Changing a nanobody against an AbiEii/AbiGii family protein

The target is a nucleotidyl transferase of the AbiEii/AbiGii toxin family from Arachidicoccus.

Target sequence: MTAQSPNVPFAVRTVSPMHCLLEKMLLLHELYRIPEIPSRYIPGTSRHLYDIVHLYDKLQGEGVKIDWNLLNKLRMHRSRWLGRATTVYRESCHRKLCFIPPFRLLGPLMDDYRRLRKEVIFDPSWEFPVLIGRIQQINASLNGIQWPYLENDRHLALLTKTA

Starting nanobody, numbered sequentially along its chain: QVQLQESGGGLVQAGGSLRLSCAASGTTLSKYTSGWYRQAPGKEREFVATITTGGGTDYADSVKGRFTISRDNAKNTVYLQMNSLKPEDTAVYYCAVIGERVVVTGEPLFYWGQGTQVTVSS

Backbone model:
């Protein structure tokens, strides 16, 4: 869910940190698969990268393991509601998830993250290069592979070839 | 510690050519996706070109056919050949690299250079 979509009135939403983490990972996975994504879609999205690292670190600090069953349930739900082709479904399944920004988006994301850091009161926060490195590490941990940016290269190639 | 040093910027007349270089130290560029961004006064940083570890390339529409990115692994250097330059190409050009392999938790894998000024006069 985006920060612009508050809960309905009178409802107290108790979304677990794990649920929130997995939703943001799936959101970015889908976002970064839009062919030649216009830069106008980038403002406000660096928040999701920041939140992923914070939620992941919080859960790891509490000894909470990734809930793969929940991930699959969320993936199937999003696939049904988004009407996405099998390709998106296949690539979001276990070990194919990729929420690392493609190189083309790193500049706009860095600018957006600078604005996020300036406008929101945080505890000390990572510089953008460190944030991206943490994202790569988290994504590699989920996929069980050591080359998370190679996933972005395949993602870009898939979008340009299979579209 | 990874460091990127851009060079080759300067003043050139419209229609001219420049070749930017980005030399890396503290790492081997063959392990990185490399690329160039630019920022003109009063504008946001704009993607220019990228070259992956496998040699695949991509370009912004505004530079396709005029700019060519390449990498020389022996010299640990990434190049941007800029032909048919236009006044709107005037900007500070930044080299950037992102690592494809996570080795150490918390280590930055994304690096930017200091930038080199390119000015294209009409």
């Amino acid at each position: 869910m985006t920060a612009q979509s508050p809960n309905v009135p009178f409802a107290v939403r108790t979304v677990s940190p794990m649920h929130c983490l997995l939703e943001k990972m799936l959101l970015l996975h889908e976002l970064y698969r839009i062919p030649e994504i216009p830069s106008r879609y980038i403002p406000g999205t660096s928040r999701h990268l920041y939140d992923i690292v914070h939620l992941y670190d919080k859960l790891q600090g509490e000894g909470v393991k990734i809930d793969w069953n929940l991930l699959n349930k969320l993936r199937m739900h999003r696939s049904r509601w988004l009407g996405r082709a099998t390709t998106v479904y296949r690539e979001s399944c276990h070990r194919k998830l990729c929420f690392i920004p493609p190189f083309r988006l790193l500049g706009p994301l860095m600018d957006d993250y600078r604005r996020l850091r300036k406008e929101v009161i945080f505890d000390p926060s990572w510089e953008f290069p460190v944030l991206i490195g943490r994202i790569q590490q988290i994504n590699a941990s989920l996929n069980g592979i050591q080359w998370p940016y190679l996933e972005n290269d395949r993602h870009l190639a898939l979008l340009t070839k299979t579209a | 510690q990874v460091q990127l040093q851009e060079s080759g910027g300067g003043l050139v007349q419209a229609g001219g050519s420049l070749r930017l270089s980005c030399a890396a130290s503290g790492t081997t560029l063959s392990k990185y996706t490399s690329g160039w961004y630019r920022q003109a006064p009063g504008k946001e940083r704009e993607f220019v070109a990228t070259i992956t570890t496998g040699g695949g390339t991509d370009y912004a529409d505004s530079v396709k056919g005029r700019f060519t990115i390449s990498r020389d692994n022996a010299k640990n250097t990434v190049y941007l050949q800029m032909n048919s330059l236009k006044p709107e190409d005037t900007a500070v050009y930044y080299c950037a690299v992102i690592g494809e392999r996570v080795v150490v938790t918390g280590e930055p894998l994304f690096y930017w250079g200091q930038g080199t000024q390119v000015t294209v006069s009409s």

All structures and binding outcomes here are computed, and experiments might show something different.

Step 1. The binder's CDR3 residue Glu107 grazes target Gly133 and Gln137, while its Phe110 rests against target Leu106, Phe128, Pro129 and Ile132. What does E107I/F110I do?

Prediction: The modelled interface deteriorates sharply, and no reliable bound arrangement emerges. Branched isoleucine may fit this hydrophobic patch less well than a flat ring, though the two changes cannot be separated. The starting design remains the running best.

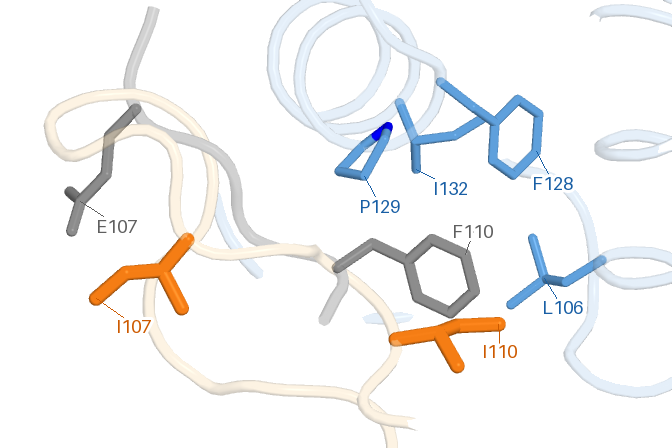
F110I and E107I beside target Leu106, Phe128, Pro129 and Ile132, with old side chains gray, new ones orange and target residues blue. Throughout, dashed lines are the polar contacts of just the one model drawn; the text counts only contacts that most of the models share.

Step 2. The backbone of binder Tyr59, in CDR2, hydrogen-bonds to target Arg104, and binder Arg101, in CDR3, just reaches target Gln146. How does Y59P/R101L fare?

Prediction: It is a far poorer predicted binder and is set aside. Its position on the target is uncertain, possibly because proline distorts the backbone that meets target Arg104.

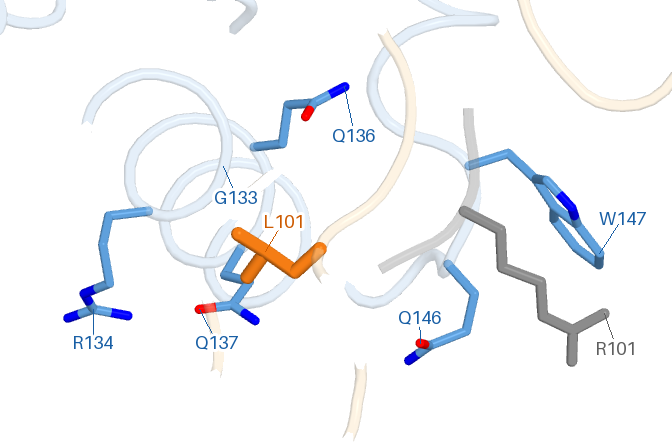
R101L with target Gln137, Gln146 and Trp147.

Step 3. Binder Ile98, in CDR3, lies against target Leu106, Gln136 and Tyr149. What if Y59F/I98G removes that side chain along with the hydroxyl of binder Tyr59, the backbone partner of target Arg104?

Prediction: The pair is predicted to diminish binding greatly. The nanobody docks differently, its Phe59 without a lasting contact and its Gly98 only brushing target Phe103. Lost hydrophobic bulk at position 98 is a plausible cause.

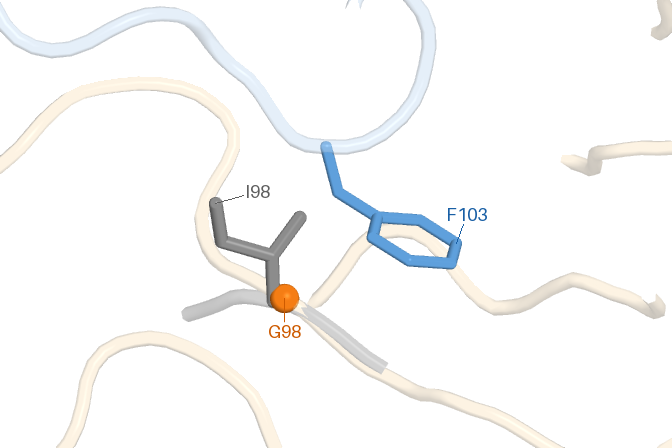
I98G with target Phe103.

Step 4. In the binder, CDR2 Thr52 touches target Asp153, CDR3 Glu100 meets target Tyr149 near that same aspartate, and CDR3 Pro108 sits on target Pro129. Do the larger rings of T52H/E100Y/P108W help?

Prediction: No, the modelled interface deteriorates severely, with no dependable placement. Crowding may outweigh any relief from separating two negative charges.

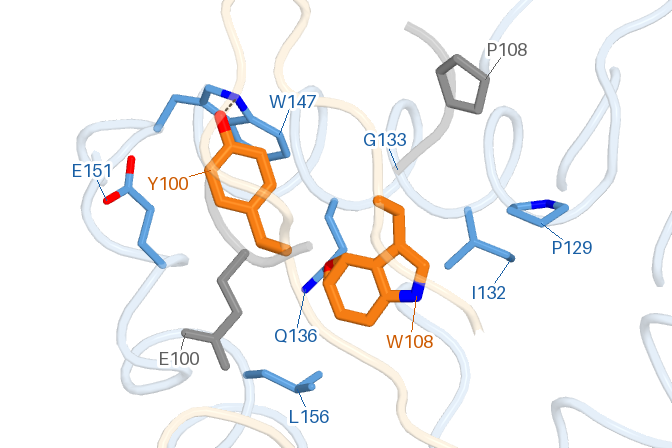
E100Y and P108W with target Pro129, Gln136 and Trp147.

Step 5. Binder Gly99, in CDR3, hydrogen-bonds through its backbone to target Gln136, as binder Tyr59 does to target Arg104, while binder Thr52 touches target Asp153. What follows from T52R/Y59F/G99N?

Prediction: Expected binding falls steeply, and the complex has no clear geometry. Arginine could in principle pair with the aspartate, but the loop may need glycine's small size or flexibility at position 99.

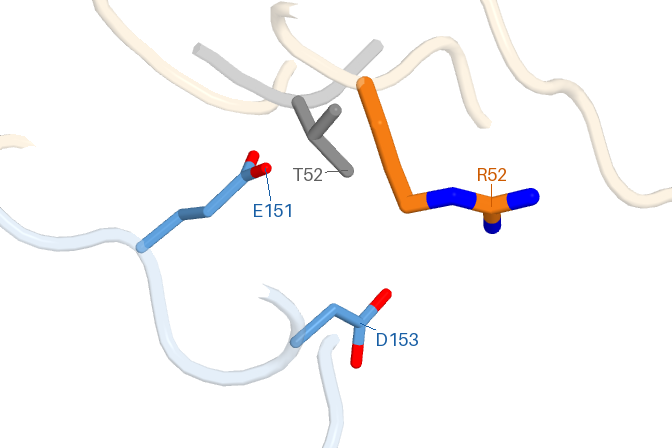
T52R with target Glu151 and Asp153.

Step 6. Binder Thr33, in CDR1, contacts target Phe103 and Tyr149. In the binder's CDR3, Ile98 contacts target Leu106, Gln136 and Tyr149, and Thr105 skims target Arg134 and Gln137. Where does T33V/I98V/T105G lead?

Prediction: It gives a poorer predicted binder. Both valines find hydrophobic partners, including target Phe103, but Val98 no longer reaches target Gln136, and binder Gly105 holds nothing steadily. Binder Thr52 and Glu100 also lose their packing, suggesting that the trimmed surface fits less closely.

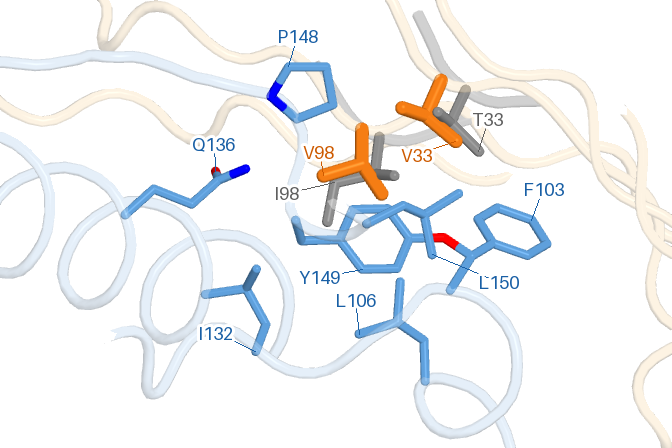
I98V and T33V with target Phe103, Leu106, Tyr149 and Leu150.

Step 7. The backbone of binder Gly106, in CDR3, bonds to target Gln137, and binder Phe110 covers the patch around target Leu106 and Phe128. What should we expect of G106Y/F110I?

Prediction: Modelled binding is greatly diminished, and no trustworthy complex forms. F110I is shared with step 1, which casts suspicion on it, although tyrosine might also disturb the loop at position 106.

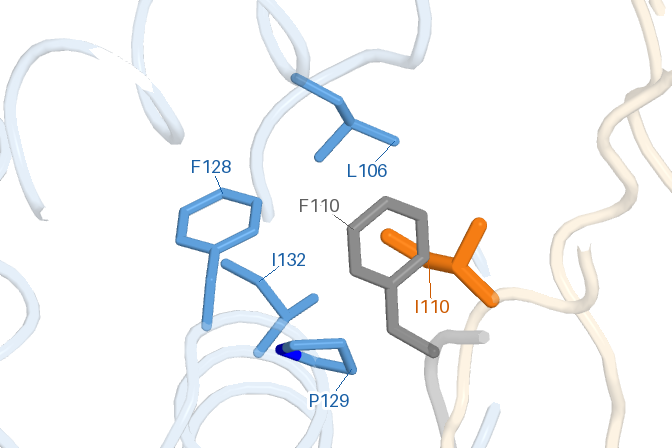
F110I with target Leu106, Phe128, Pro129 and Ile132.

Step 8. Binder Asp58, in CDR2, forms a salt bridge with target Arg104, while binder Glu107 grazes target Gly133 and Gln137. What happens when D58Q/E107R replaces both acids?

Prediction: The modelled interface improves, and this becomes the running best. Binder Gln58 only brushes target Arg104, and binder Arg107 has no regular partner. Framework Tyr37 of the binder gains packing against target Leu106, and its Glu100 against target Trp147, while two hydrogen bonds involving target Arg104 disappear. These contacts do not readily explain the gain.

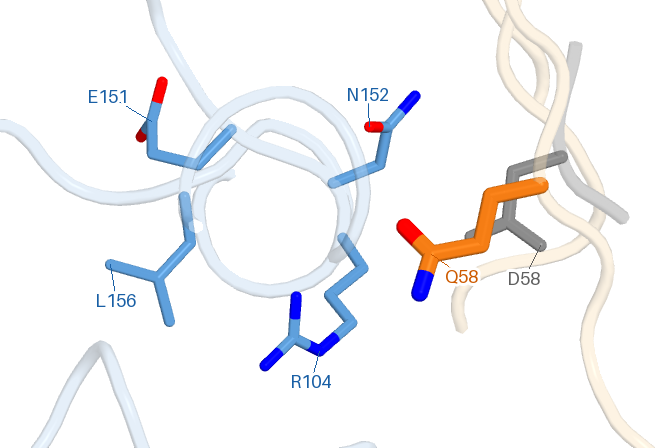
D58Q with target Arg104, Glu151 and Asn152.

Step 9. Target Phe103 is touched lightly by binder Gly35, in CDR1, and more fully by binder Ala96, in CDR3. Binder Thr52 now just reaches target Asn152. How does G35K/T52I/A96L compare?

Prediction: It is a much poorer predicted binder that cannot be placed reliably. A long, charged lysine probably suits the space beside the target's phenyl ring badly.

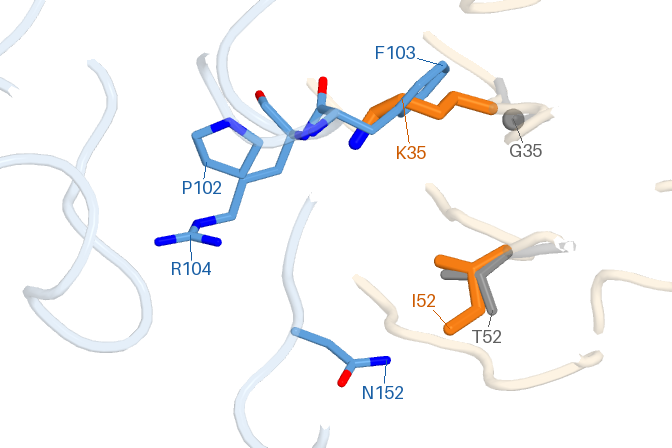
G35K and T52I with target Phe103, Arg104 and Asn152.

Step 10. Binder Thr50, in CDR2, leans on target Phe103, binder Glu100 on target Trp147, and binder Phe110 on target Leu106 and Phe128. Does T50I/E100I/F110Y suit these nonpolar partners?

Prediction: The changes are predicted to diminish binding heavily, leaving the docking unresolved. Burying tyrosine's hydroxyl in a hydrophobic patch is one possible cost among the three changes.

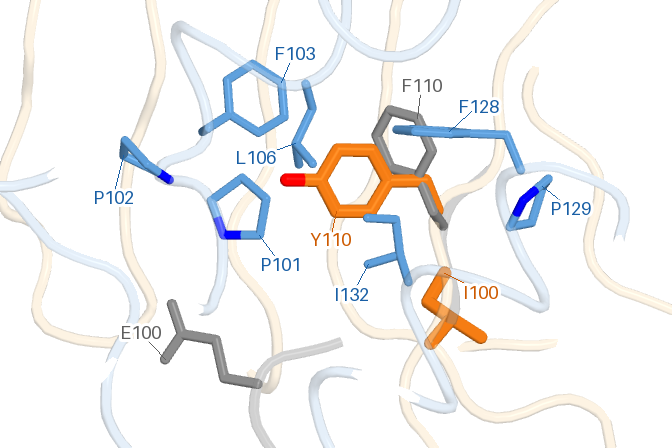
F110Y and E100I with target Phe103, Leu106 and Phe128.

Step 11. Binder Ser34, in CDR1, skims target Phe103, while in the binder's CDR3, Glu100 meets target Trp147 and Leu109 meets target Gln136. What comes of S34F/E100H/L109R?

Prediction: The modelled interface deteriorates greatly. With no credible placement to inspect, we can only suspect that the bulk added at positions 34 and 109 is hard to accommodate.

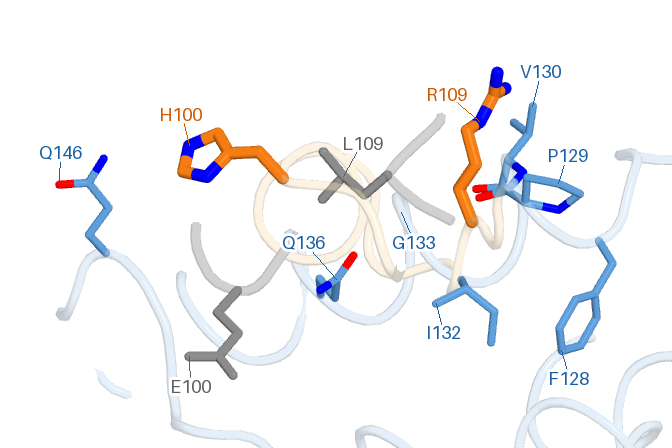
E100H and L109R with target Pro129, Gly133 and Gln136.

Step 12. Binder Thr105 lightly touches target Gln137, and binder Phe110 lies on target Leu106 and Phe128. What difference does T105G/F110L make?

Prediction: Computed binding is about unchanged, so the running best stays. Binder Gly105 makes no lasting contact, while binder Leu110 settles against target Phe128 and Pro129. An aromatic ring therefore seems dispensable here, and leucine, branching farther from the backbone, may fit more easily than isoleucine.

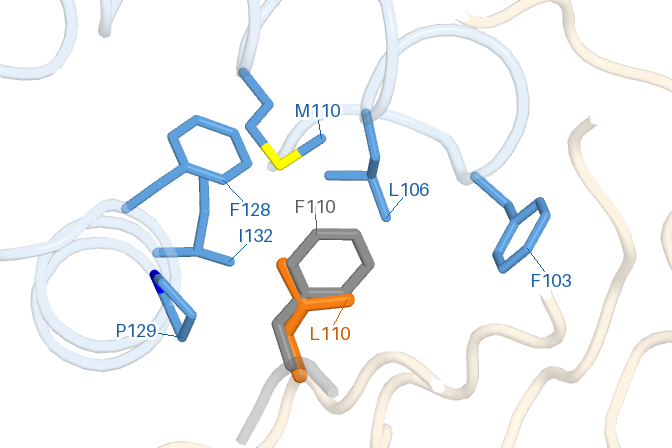
F110L with target Leu106, Phe128 and Pro129.

Step 13. Binder Gln58 brushes target Arg104, and the backbone of binder Gly99 bonds to target Gln136. How does Q58D/G99S turn out?

Prediction: The result is a far poorer predicted binder. The salt bridge to target Arg104 returns and the serine keeps the backbone bond, but the nanobody shifts and its Glu100 leaves target Trp147. As in step 5, a side chain at position 99 may reshape the loop.

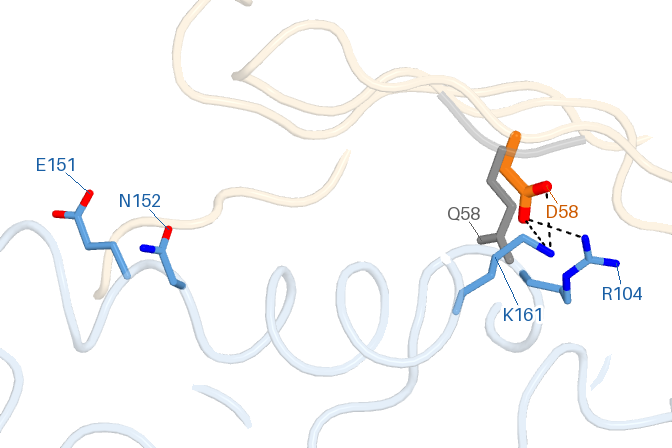
Q58D with target Arg104, Glu151 and Asn152.

Step 14. Binder Gly35 and its CDR3 residue Val97 both graze target Phe103, and its Gly99 bonds to target Gln136. What is the effect of G35S/V97T/G99P?

Prediction: Expected binding drops a long way, and no definite complex results. Proline restricts the backbone and lacks an amide hydrogen, which fits a preference for glycine at position 99, though the other changes may contribute.

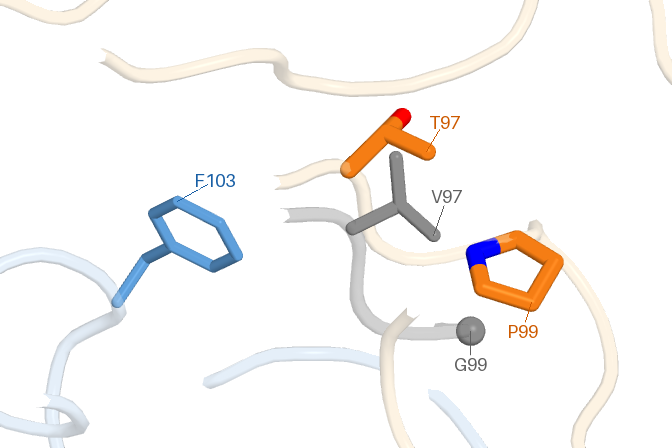
G99P and V97T with target Phe103.

Step 15. Binder Ser34 skims target Phe103, binder Ala96 rests on that ring, and binder Glu100 contacts target Trp147. What do the longer side chains of S34K/A96L/E100W bring?

Prediction: The modelled interface deteriorates. Yet binder Trp100 spreads across target Ile100, Gln136, Trp147, Leu150 and Leu156, and binder Leu96 adds target Leu106. The contacts leave the loss unexplained, although binder Lys34, still only skimming target Phe103, might sit poorly in the nanobody's own fold.

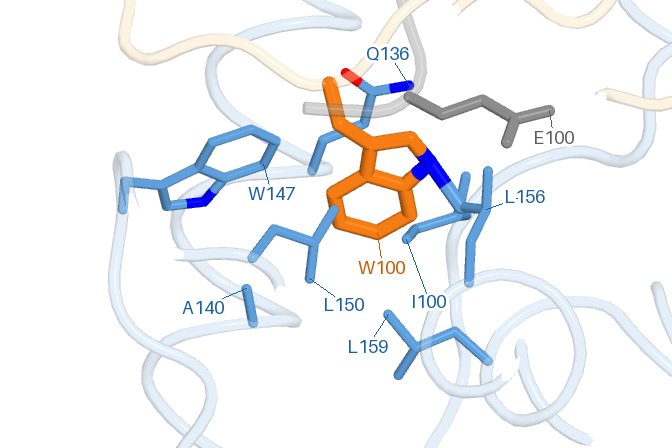
E100W with target Ile100, Gln136, Trp147, Leu150 and Leu156.

Step 16. Binder Thr50 contacts target Phe103, binder Gly56 in CDR2 has no steady partner, and binder Ile98 contacts target Leu106 and Gln136. What about T50I/G56R/I98T?

Prediction: It is predicted to diminish binding severely, with no reliable docking. Smaller, polar threonine may cover target Leu106 poorly, in line with the other shortenings of position 98, but T50I also appears in the loss at step 10.

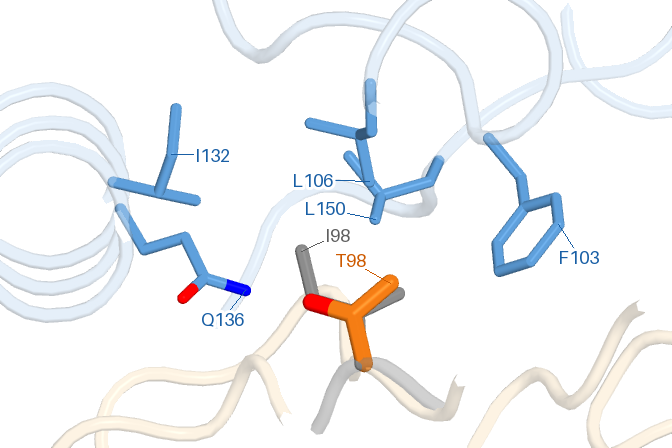
I98T with target Phe103, Leu106 and Gln136.

Step 17. Binder Ser34 and Gln58 lightly touch target Phe103 and Arg104, respectively, and binder Leu109 lies against target Gln136. Which way does S34A/Q58D/L109S go?

Prediction: It is predicted to boost binding and becomes the running best. Binder Ser109 hydrogen-bonds to target Gln136 and the backbone of target Pro129 and Gly133, and also makes a backbone-to-backbone bond with that proline. Binder Asp58 regains the salt bridge to target Arg104, despite nearing the like charge of target Glu36, while binder Ala34 still only skims target Phe103. Binder Thr105 gains a bond to target Gln137, and binder Pro108 reaches target Val130. A small hydroxyl side chain plausibly lets CDR3 nestle against this helix, though no single change can take the credit.

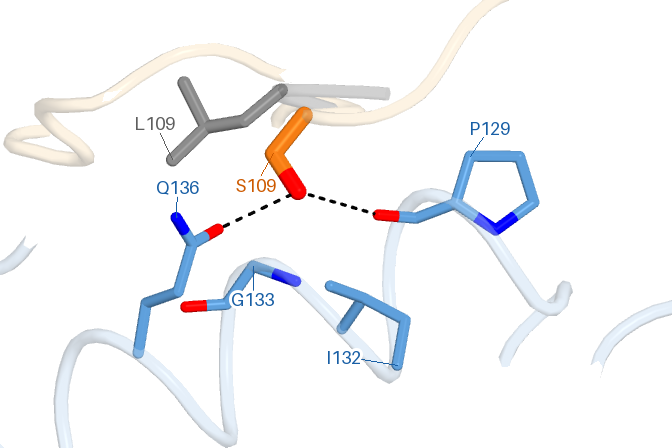
L109S with target Pro129, Ile132, Gly133 and Gln136.

The overall best is the design from step 17, a far better predicted binder than the start. It carries S34A/E107R/L109S, with position 58 back at aspartate.

Final sequence: QVQLQESGGGLVQAGGSLRLSCAASGTTLSKYTAGWYRQAPGKEREFVATITTGGGTDYADSVKGRFTISRDNAKNTVYLQMNSLKPEDTAVYYCAVIGERVVVTGRPSFYWGQGTQVTVSS

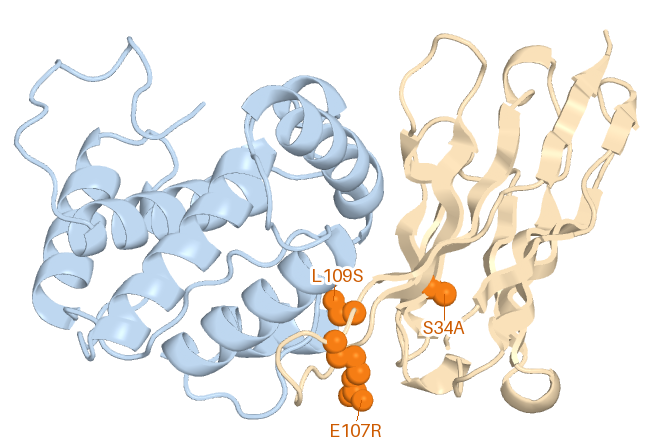
The final complex, with the target pale blue, the binder pale orange and the side chains of S34A/E107R/L109S as orange spheres.

What, then, does this target want? The predictions favor a close fit around target Phe103, supplied by binder Thr33, Tyr37, Phe47, Thr50 and Ala96, a mixture of framework aromatics and compact side chains. They favor hydrophobic cover for target Leu106, Met110, Phe128 and Pro129 from binder Ile98, Phe110 and Trp112, with leucine apparently tolerated at 110.

Along the target helix from Pro129 to Gln137, they favor hydrogen bonds from CDR3, with glycine at binder position 99, threonine at 105 and small, polar serine at 109. The salt bridge from binder Asp58 appears optional, since modelled gains accompany both its removal and its return.

Because the changes come in groups, the warnings are tentative. The predictions disfavor replacing binder Gly99, shrinking Ile98, putting isoleucine or tyrosine at 110, and enlarging binder positions 35, 50 or 96 beside target Phe103. Extra contacts alone do not make a better predicted binder.